The starting design was a 68-residue minibinder against UPF0102 protein C4571_03005 from the Parcubacteria group.

Target sequence: MLKTTSTDNLMKNGKEIGKSGEDLACEYLVKERYRILYRNYRQPWGEIDIITTSKDKTLVFIEVKAMRKLGNAAKEGFQPEDNLTKAKLLKTQRMCTMFVAKHPELIDEERGWRIDLIALTLEEKSVIINHYKNI

Starting binder: QDEEFSDFRIALLFRLIRRFLPALPPGANNLTLTLDDDGTVRIYRDDSPKPPVEKTLSPEELEEFARQ

A model of the two together, with the target as the first chain:
């Protein structure tokens, strides 16, 4: 739900939009010459939406967030990236560190790895994709 | 108003952006697709000086996209 709503409504809309949004994010990434390695990488203590290598061989972990903007609220600029808390980012960083430890062959020593956010903003007549690198 | 911006509209917009994405050159950190009331689709990158890729779709074409 892209307007101010209860937590339950936000979770329902996020789940539906998130699944379609993840598919779109993957197609965008492939267009930008990323190679998709894993989707929905799950461990008991967390998950990562998409794991890729960029065209320059950087290992890039992707979080995908989608938001609907409705009516007048669509013009006031609530950003999907605003939902990423410090605690969630630390958990994601821990997940990425563990993945790297298990897959040293995927790490270029000079390029390393990073975490990116792909934010999808859905409006009545538009879809906006923003790719925020190195969050 | 929430029902007008429903799953149907979201699915339509997602299908349109996926169809027109290949027409854009790579290299920007953003991408925008718009659909005007007359059926005109525009897809572009905010940071690019290139004009939008543009096509006007008939109502029948739009309905077909929405049903995929």
């Amino acid at each position: 739900m892209l307007k101010t709503t209860s937590t339950d409504n936000l979770m329902k809309n996020g789940k539906e939009i998130g699944k379609s949004g993840e598919d779109l994010a993957c197609e965008y990434l492939v267009k930008e010459r990323y190679r998709i390695l894993y989707r929905n990488y799950r461990q008991p203590w967390g998950e990562i939406d998409i794991i890729t290598t960029s065209k320059d061989k950087t290992l890039v972990f992707i979080e995908v967030k989608a938001m609907r903007k409705l009516g007048n609220a669509a013009k006031e600029g609530f950003q999907p990236e605003d939902n990423l808390t410090k605690a969630k980012l630390l958990k994601t960083q821990r997940m990425c560190t563990m993945f790297v430890a298990k897959h040293p062959e995927l790490i270029d020593e000079e390029r390393g790895w990073r975490i990116d956010l792909i934010a999808l903003t859905l409006e009545e007549k538009s879809v906006i994709i923003n790719h925020y690198k190195n969050i | 108003q929430d029902e007008e911006f429903s799953d149907f509209r979201i699915a339509l917009l997602f299908r349109l952006i996926r169809r027109f994405l290949p027409a854009l050159p790579p290299g920007a950190n953003n991408l925008t697709l718009t659909l005007d009331d007359d059926g005109t689709v525009r897809i572009y990158r905010d940071d690019s000086p290139k004009p939008p890729v543009e096509k006007t779709l008939s109502p029948e074409e739009l309905e077909e996209f929405a049903r995929q």

The binder's first strand ran along a target strand, with binder Leu31, Leu33 and Leu35 forming backbone hydrogen bonds to target Ile129, Val127 and Lys125. Beside it, the binder's first helix laid Ile10, Leu13, Phe14 and Ile17 across a hydrophobic patch made of target Leu24, Leu122, Val127 and Ile129. Salt bridges joined binder Arg18, Asp37 and Arg45 to target Glu27, Lys125 and Glu32.

All structures and outcomes here were predicted by computation, and none was measured. Each step mutated the baseline, meaning the best design up to that point.

## Step 1: R18F/L33V

R18F/L33V scored far below the starting design. Binder Phe18 still touched target Glu27 but could not replace the arginine's salt bridge. Binder Val33 kept the backbone bond to target Val127, while binder Ile17 lost contact with target Ile129. The missing charge pair may have mattered, though the shorter strand side chain could also have been responsible.

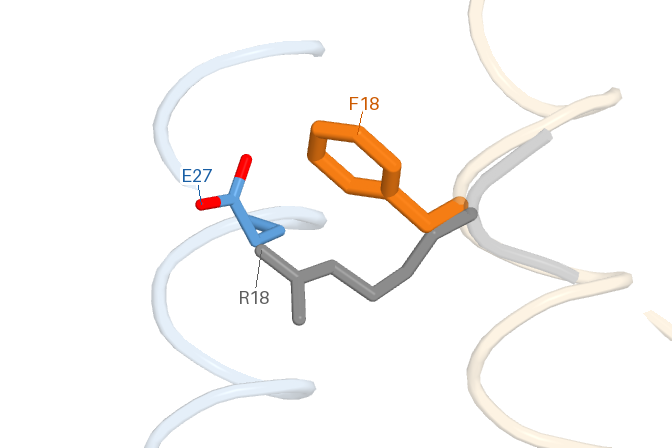
R18F beside target Glu27, with the old binder laid onto the new pose, the old side chain gray, the new one orange and target residues blue. Only one of the repeated predictions is pictured each time, with dashes for its possible hydrogen bonds; the description keeps to bonds found in a majority of the models.

## Step 2: L31I/E60R

L31I/E60R scored above the starting design and became the baseline. Binder Ile31 kept the leucine's contacts with target Tyr28 and Ile129, while position 60 stayed off the interface. Binder Ser6, Asp7 and Arg18 gained polar links to target Arg68, Asn13 and Asp23. Isoleucine's preference for strands may have helped, but neither mutation was tested alone.

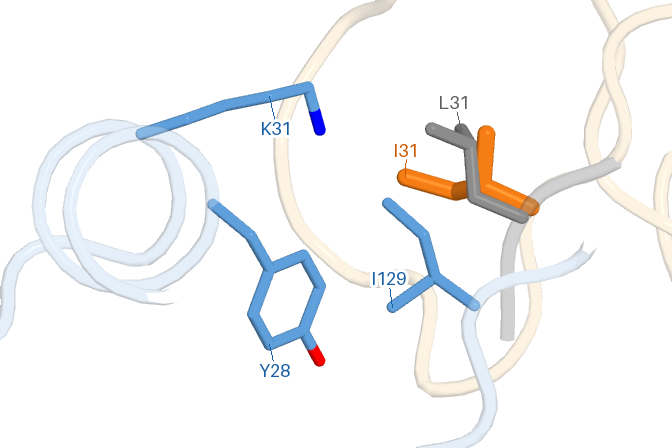
L31I among target Tyr28, Lys31 and Ile129.

## Step 3: R15L/L24M/L33V

With R15L/L24M/L33V, the design scored far below the baseline. Binder position 15 had no stable target contact in either form, Met24 made a backbone hydrogen bond to target Lys31, and Val33 stayed paired with target Val127. The recent links to target Arg68 and Asp23 disappeared. L33V was shared with step 1, suggesting that the leucine did more than supply a backbone.

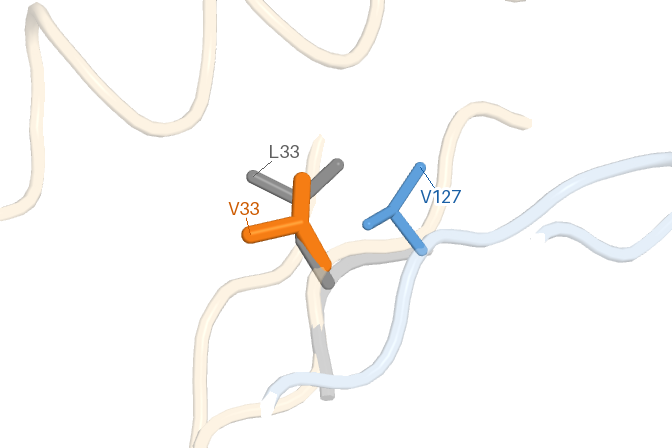
L33V next to target Val127.

## Step 4: L13R/F14M

L13R/F14M scored far below the baseline. Binder Arg13 remained against target Ser126 and Val127 and added hydrogen bonds to the backbone of Glu123 and Glu124. Binder Met14 retained target Ser20 and Leu24 but lost Gly21 and Leu122. Placing a charge beside the hydrophobic patch may have cost more than the new bonds returned.

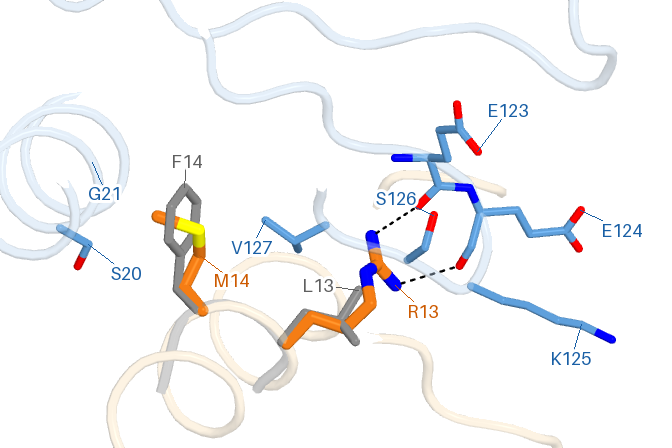
L13R and F14M with target Ser20, Gly21 and Glu123 through Val127.

## Step 5: L13S/I17W/N29Y

The L13S/I17W/N29Y variant scored far below the baseline. It could not be placed reliably on the target, so its contacts were unknown. Binder Leu13 and Ile17 had both covered target Val127, and binder Asn29 had paired with the backbone of target His131. A small polar serine and a bulky tryptophan plausibly spoiled the fit of the helix.

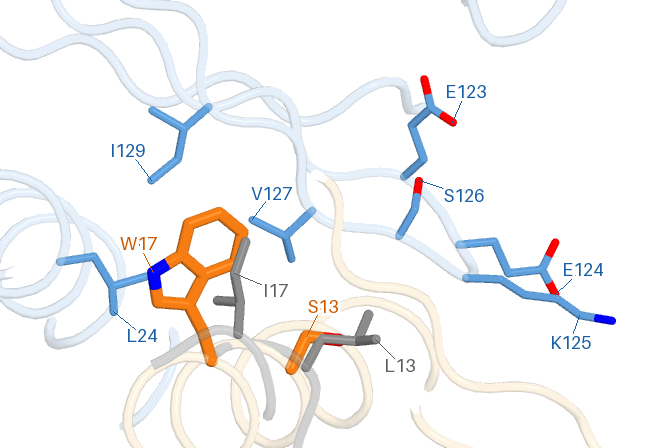
I17W and L13S with target residues including Leu24, Val127 and Ile129.

## Step 6: L21K/P26L/L33F

L21K/P26L/L33F also scored far below the baseline, and its position on the target was uncertain. Previously, binder Leu21 had rested against target Glu27, Tyr28 and Lys31, binder Pro26 had only grazed the target, and binder Leu33 had paired with target Val127. A lysine facing target Lys31 or an oversized ring on the strand could each have interfered.

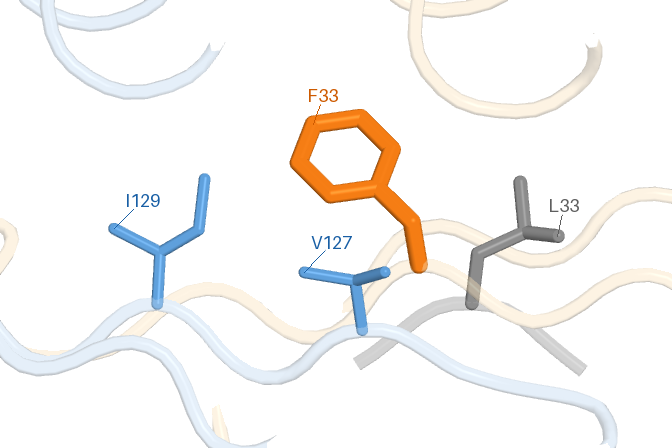
L33F with target Val127 and Ile129.

## Step 7: L33H/L35Y

Introducing L33H/L35Y left the design scoring far below the baseline. Both residues kept their backbone bonds to target Val127 and Lys125, yet binder Ser6, Asp7 and Arg9 lost their hydrogen bonds to the target. The strand leucines may therefore have helped position the helix from within the binder.

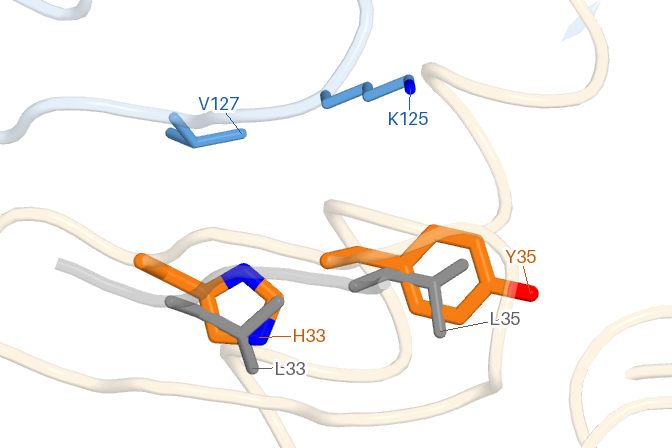
L33H and L35Y alongside target Lys125 and Val127.

## Step 8: R9Y/I17L/L35F

R9Y/I17L/L35F scored below the baseline. Binder Tyr9 leaned on target Glu124 without the arginine's hydrogen bond to its backbone. Binder Leu17 and Phe35 preserved their predecessors' contacts, while the bridge from binder Arg18 to target Asp23 was lost. Either the missing polar links or the altered side-chain shapes could explain the drop.

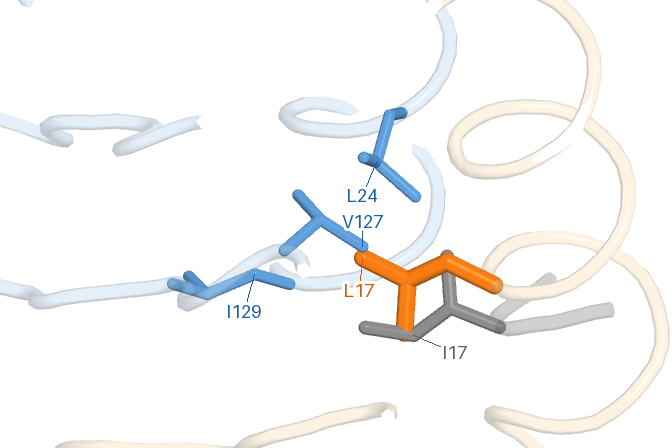
I17L against target Leu24, Val127 and Ile129.

## Step 9: D7G/T34Q

D7G/T34Q scored level with the baseline and was not kept. Glycine removed the hydrogen bond from binder Asp7 to target Asn13, and binder Gln34 only brushed target Lys125 and Ser126, as the threonine had. Neither original side chain appeared essential.

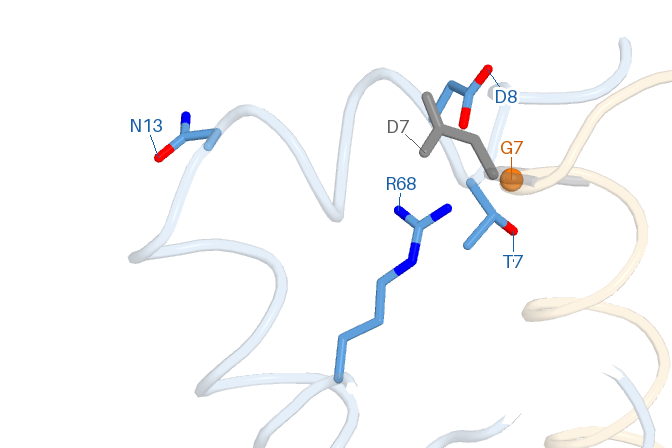
D7G near target Thr7, Asp8, Asn13 and Arg68.

## Step 10: F14K/P25K

The F14K/P25K pair scored below the baseline. Binder Lys14 hydrogen-bonded to target Ser20 and still reached Leu122, but gave up Gly21 and Leu24. Binder position 25 lost its backbone bond to target Lys31. A charged tip was probably a poor substitute for a ring on this largely nonpolar surface.

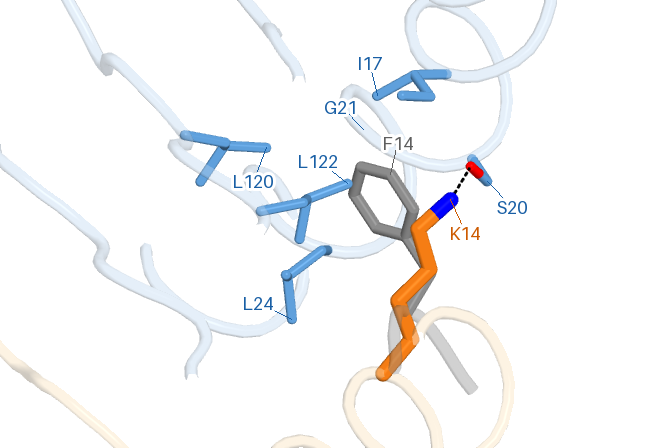
F14K among target Ile17, Ser20, Gly21, Leu24, Leu120 and Leu122.

## Step 11: E3K/I10A/R15Y

E3K/I10A/R15Y scored about the same as the baseline, which stayed in place. Binder Lys3 lost the glutamate's salt bridge to target Lys12. Binder Ala10 touched target Leu122 but no longer Ile17 or Arg68, and binder Tyr15 made no lasting contact. The early part of the helix seemed tolerant of lost contacts.

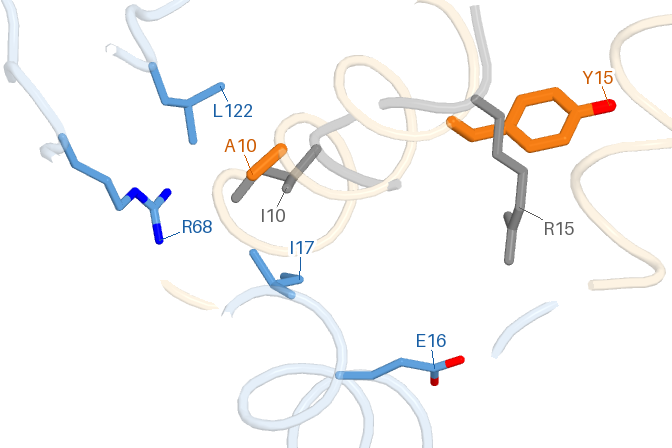
I10A and R15Y with target Glu16, Ile17, Arg68 and Leu122.

## Step 12: F14M/P26R/N29D

F14M/P26R/N29D scored above the baseline and was carried forward. Binder Met14 lay against target Ser20, Leu24 and Leu122, exchanging Gly21 for Val127. Binder Arg26 hydrogen-bonded to the backbone of target Lys31, which the proline had hardly reached, although it came close to the like charge of target Arg33. Binder Asp29 kept the backbone pairing with target His131 and added a salt bridge to Lys133.

The new loop contacts offered a plausible explanation, but no mutation was isolated. The acceptance of methionine here also pointed to L13R as the likelier problem in step 4.

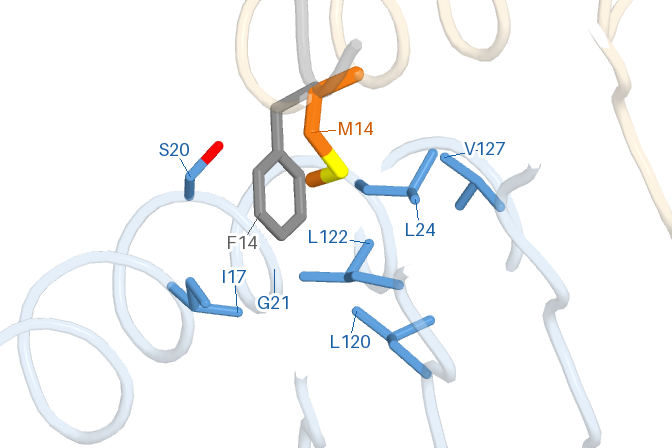
F14M surrounded by target residues including Ser20, Leu24, Leu122 and Val127.

## Step 13: L35Y/D37W

L35Y/D37W scored below the new baseline. Binder Tyr35 maintained the backbone bond to target Lys125, while binder Trp37 rested on that lysine in place of the aspartate's salt bridge. Lost charge pairing was one possible cause, and an aromatic at binder position 35, as in steps 7 and 8, was another.

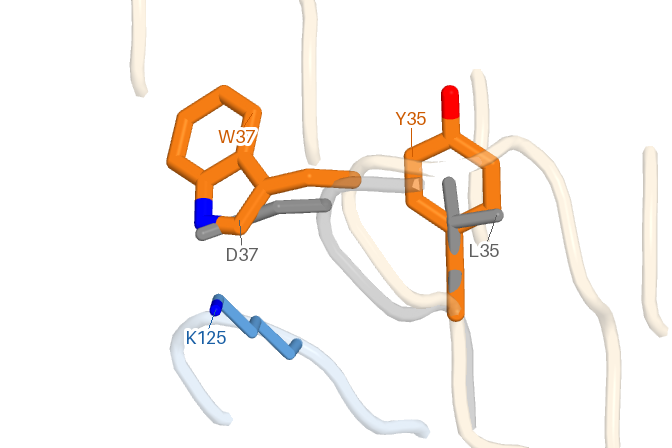
D37W and L35Y around target Lys125.

## Step 14: E4D/A11L

With E4D/A11L, the design scored on a par with the baseline and was not adopted. Binder position 4 remained out of steady contact, whereas Leu11 newly reached target Glu16 and Ile17. Binder Met14 meanwhile lost target Leu24 and Val127, so the extra packing may have been offset.

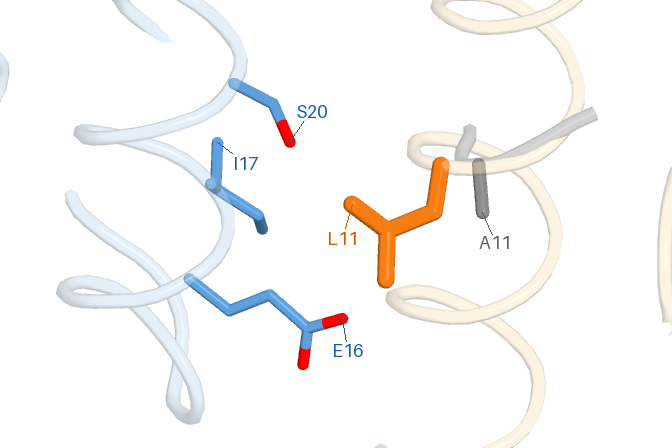
A11L facing target Glu16, Ile17 and Ser20.

## Step 15: A11L/L13R/E63A

A11L/L13R/E63A scored below the baseline. Binder Leu11 repeated its contacts from step 14, and position 63 lay away from the interface. Binder Arg13 bonded to the backbone of target Glu124, but binder Arg9 lost its own bond there. Since A11L had been tolerated, L13R was the likeliest cause.

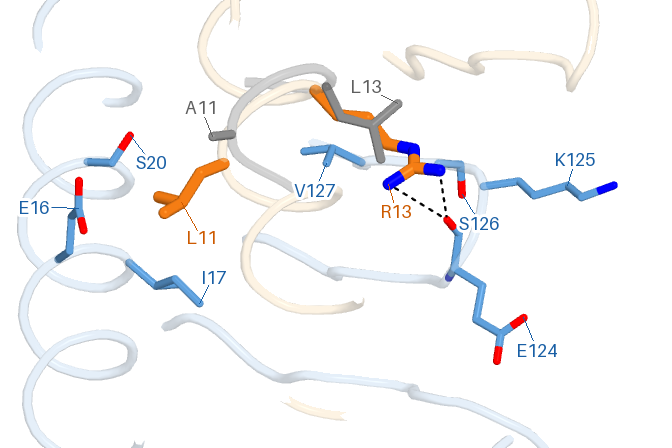
L13R and A11L with target Glu16, Ile17, Ser20 and Glu124 through Val127.

## Step 16: L13K/L21I

The L13K/L21I variant scored far below the baseline. Binder Ile21 kept the leucine's contacts with target Tyr28 and Lys31. Binder Lys13 took over from Arg9 in bonding to target Glu124, and binder Met14 again lost target Leu24 and Val127. Lysine seemed no better suited than arginine to the edge of the hydrophobic patch.

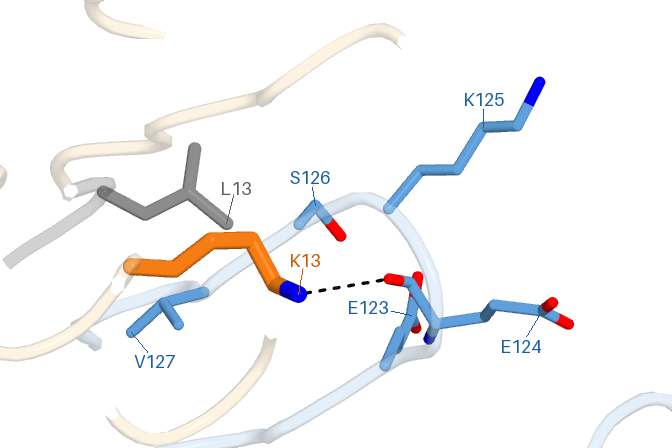
L13K beside target Glu123 through Val127.

## Step 17: E3G/S6E/L13R

E3G/S6E/L13R scored far below the baseline. Binder Gly3 gave up a salt bridge to target Arg68, and binder position 6 went from skimming that arginine to skimming the acidic Glu124. Binder Arg13 once more replaced Arg9 at the target backbone. The mutations early in the helix may have compounded the cost of a charge at position 13.

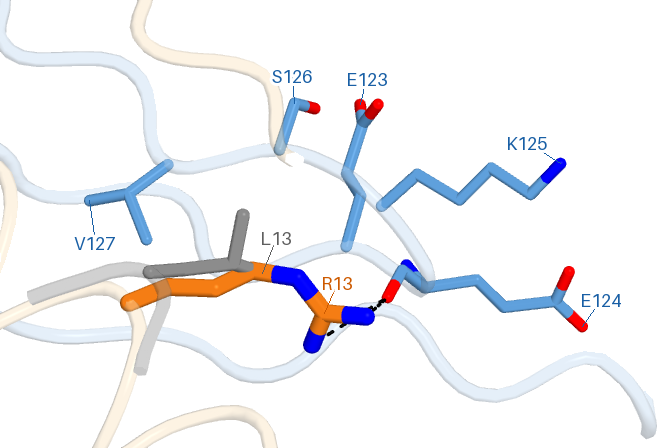
L13R alongside target Glu123 through Val127.

## Step 18: I10F/D29R/I31R

With I10F/D29R/I31R, the design scored far below the baseline. Binder Phe10 reached further, adding target Leu70 and Glu123. Binder Arg29, however, lost both the backbone bond to target His131 and the bridge to Lys133, which it would be expected to repel. Binder Arg31 gained a bridge to target Glu32 but left Tyr28, as did the backbone of binder Ala28. Disruption at this end of the strand probably outweighed the gains.

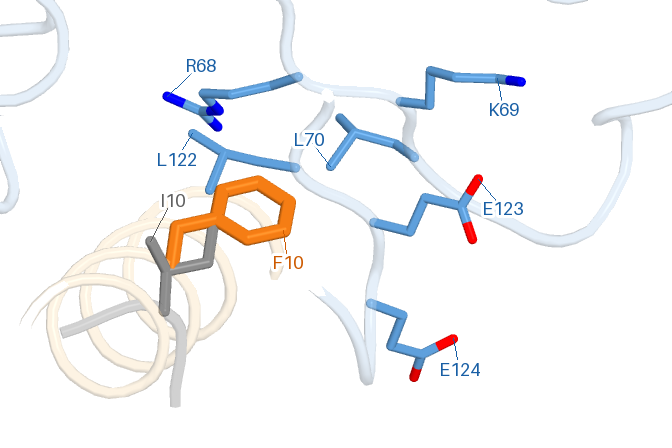
I10F near target Arg68 through Leu70 and Leu122 through Glu124.

## The resulting design

The best design came from step 12 and carried F14M/P26R/N29D/L31I/E60R. It scored far above the starting design, and its interface was predicted with confidence.

Final binder: QDEEFSDFRIALLMRLIRRFLPALPRGADNITLTLDDDGTVRIYRDDSPKPPVEKTLSPRELEEFARQ

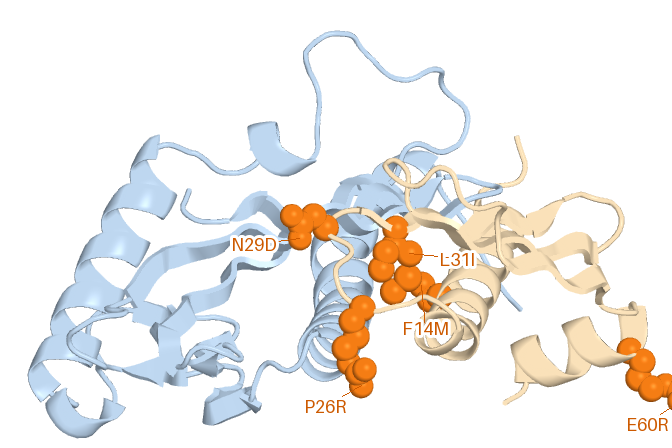
The whole final complex, with the target pale blue, the binder pale orange and side chains that differ from the start as orange spheres.

## What the target wants

The predictions favored a strand paired with the target's backbone from Lys125 to His131, next to a helix covering the hydrophobic patch. Because mutations always came in groups, preferences at single positions remain inferences.

On the binder helix, the favored face was nonpolar: leucine at 13 and 21, methionine or phenylalanine at 14, and isoleucine at 17. On the binder strand, the predictions favored isoleucine or leucine at 31, against target Tyr28, and leucines at 33 and 35. Around this core, the best design matched binder Arg18, Asp29 and Asp37 to the opposite charges of target Glu27, Lys133 and Lys125, while binder Arg9 and Arg26 hydrogen-bonded to the target backbone. Binder positions 3, 4, 7, 10, 11, 15 and 34 each tolerated at least one substitution.

The predictions disfavored designs with positive charges at binder positions 13, 14, 21, 29 or 31, any tested replacement of Leu33, or aromatics at 35 or in place of Arg18 and Asp37. Added polar contacts appeared in the improved designs, but did not rescue those that put a charge into the nonpolar core.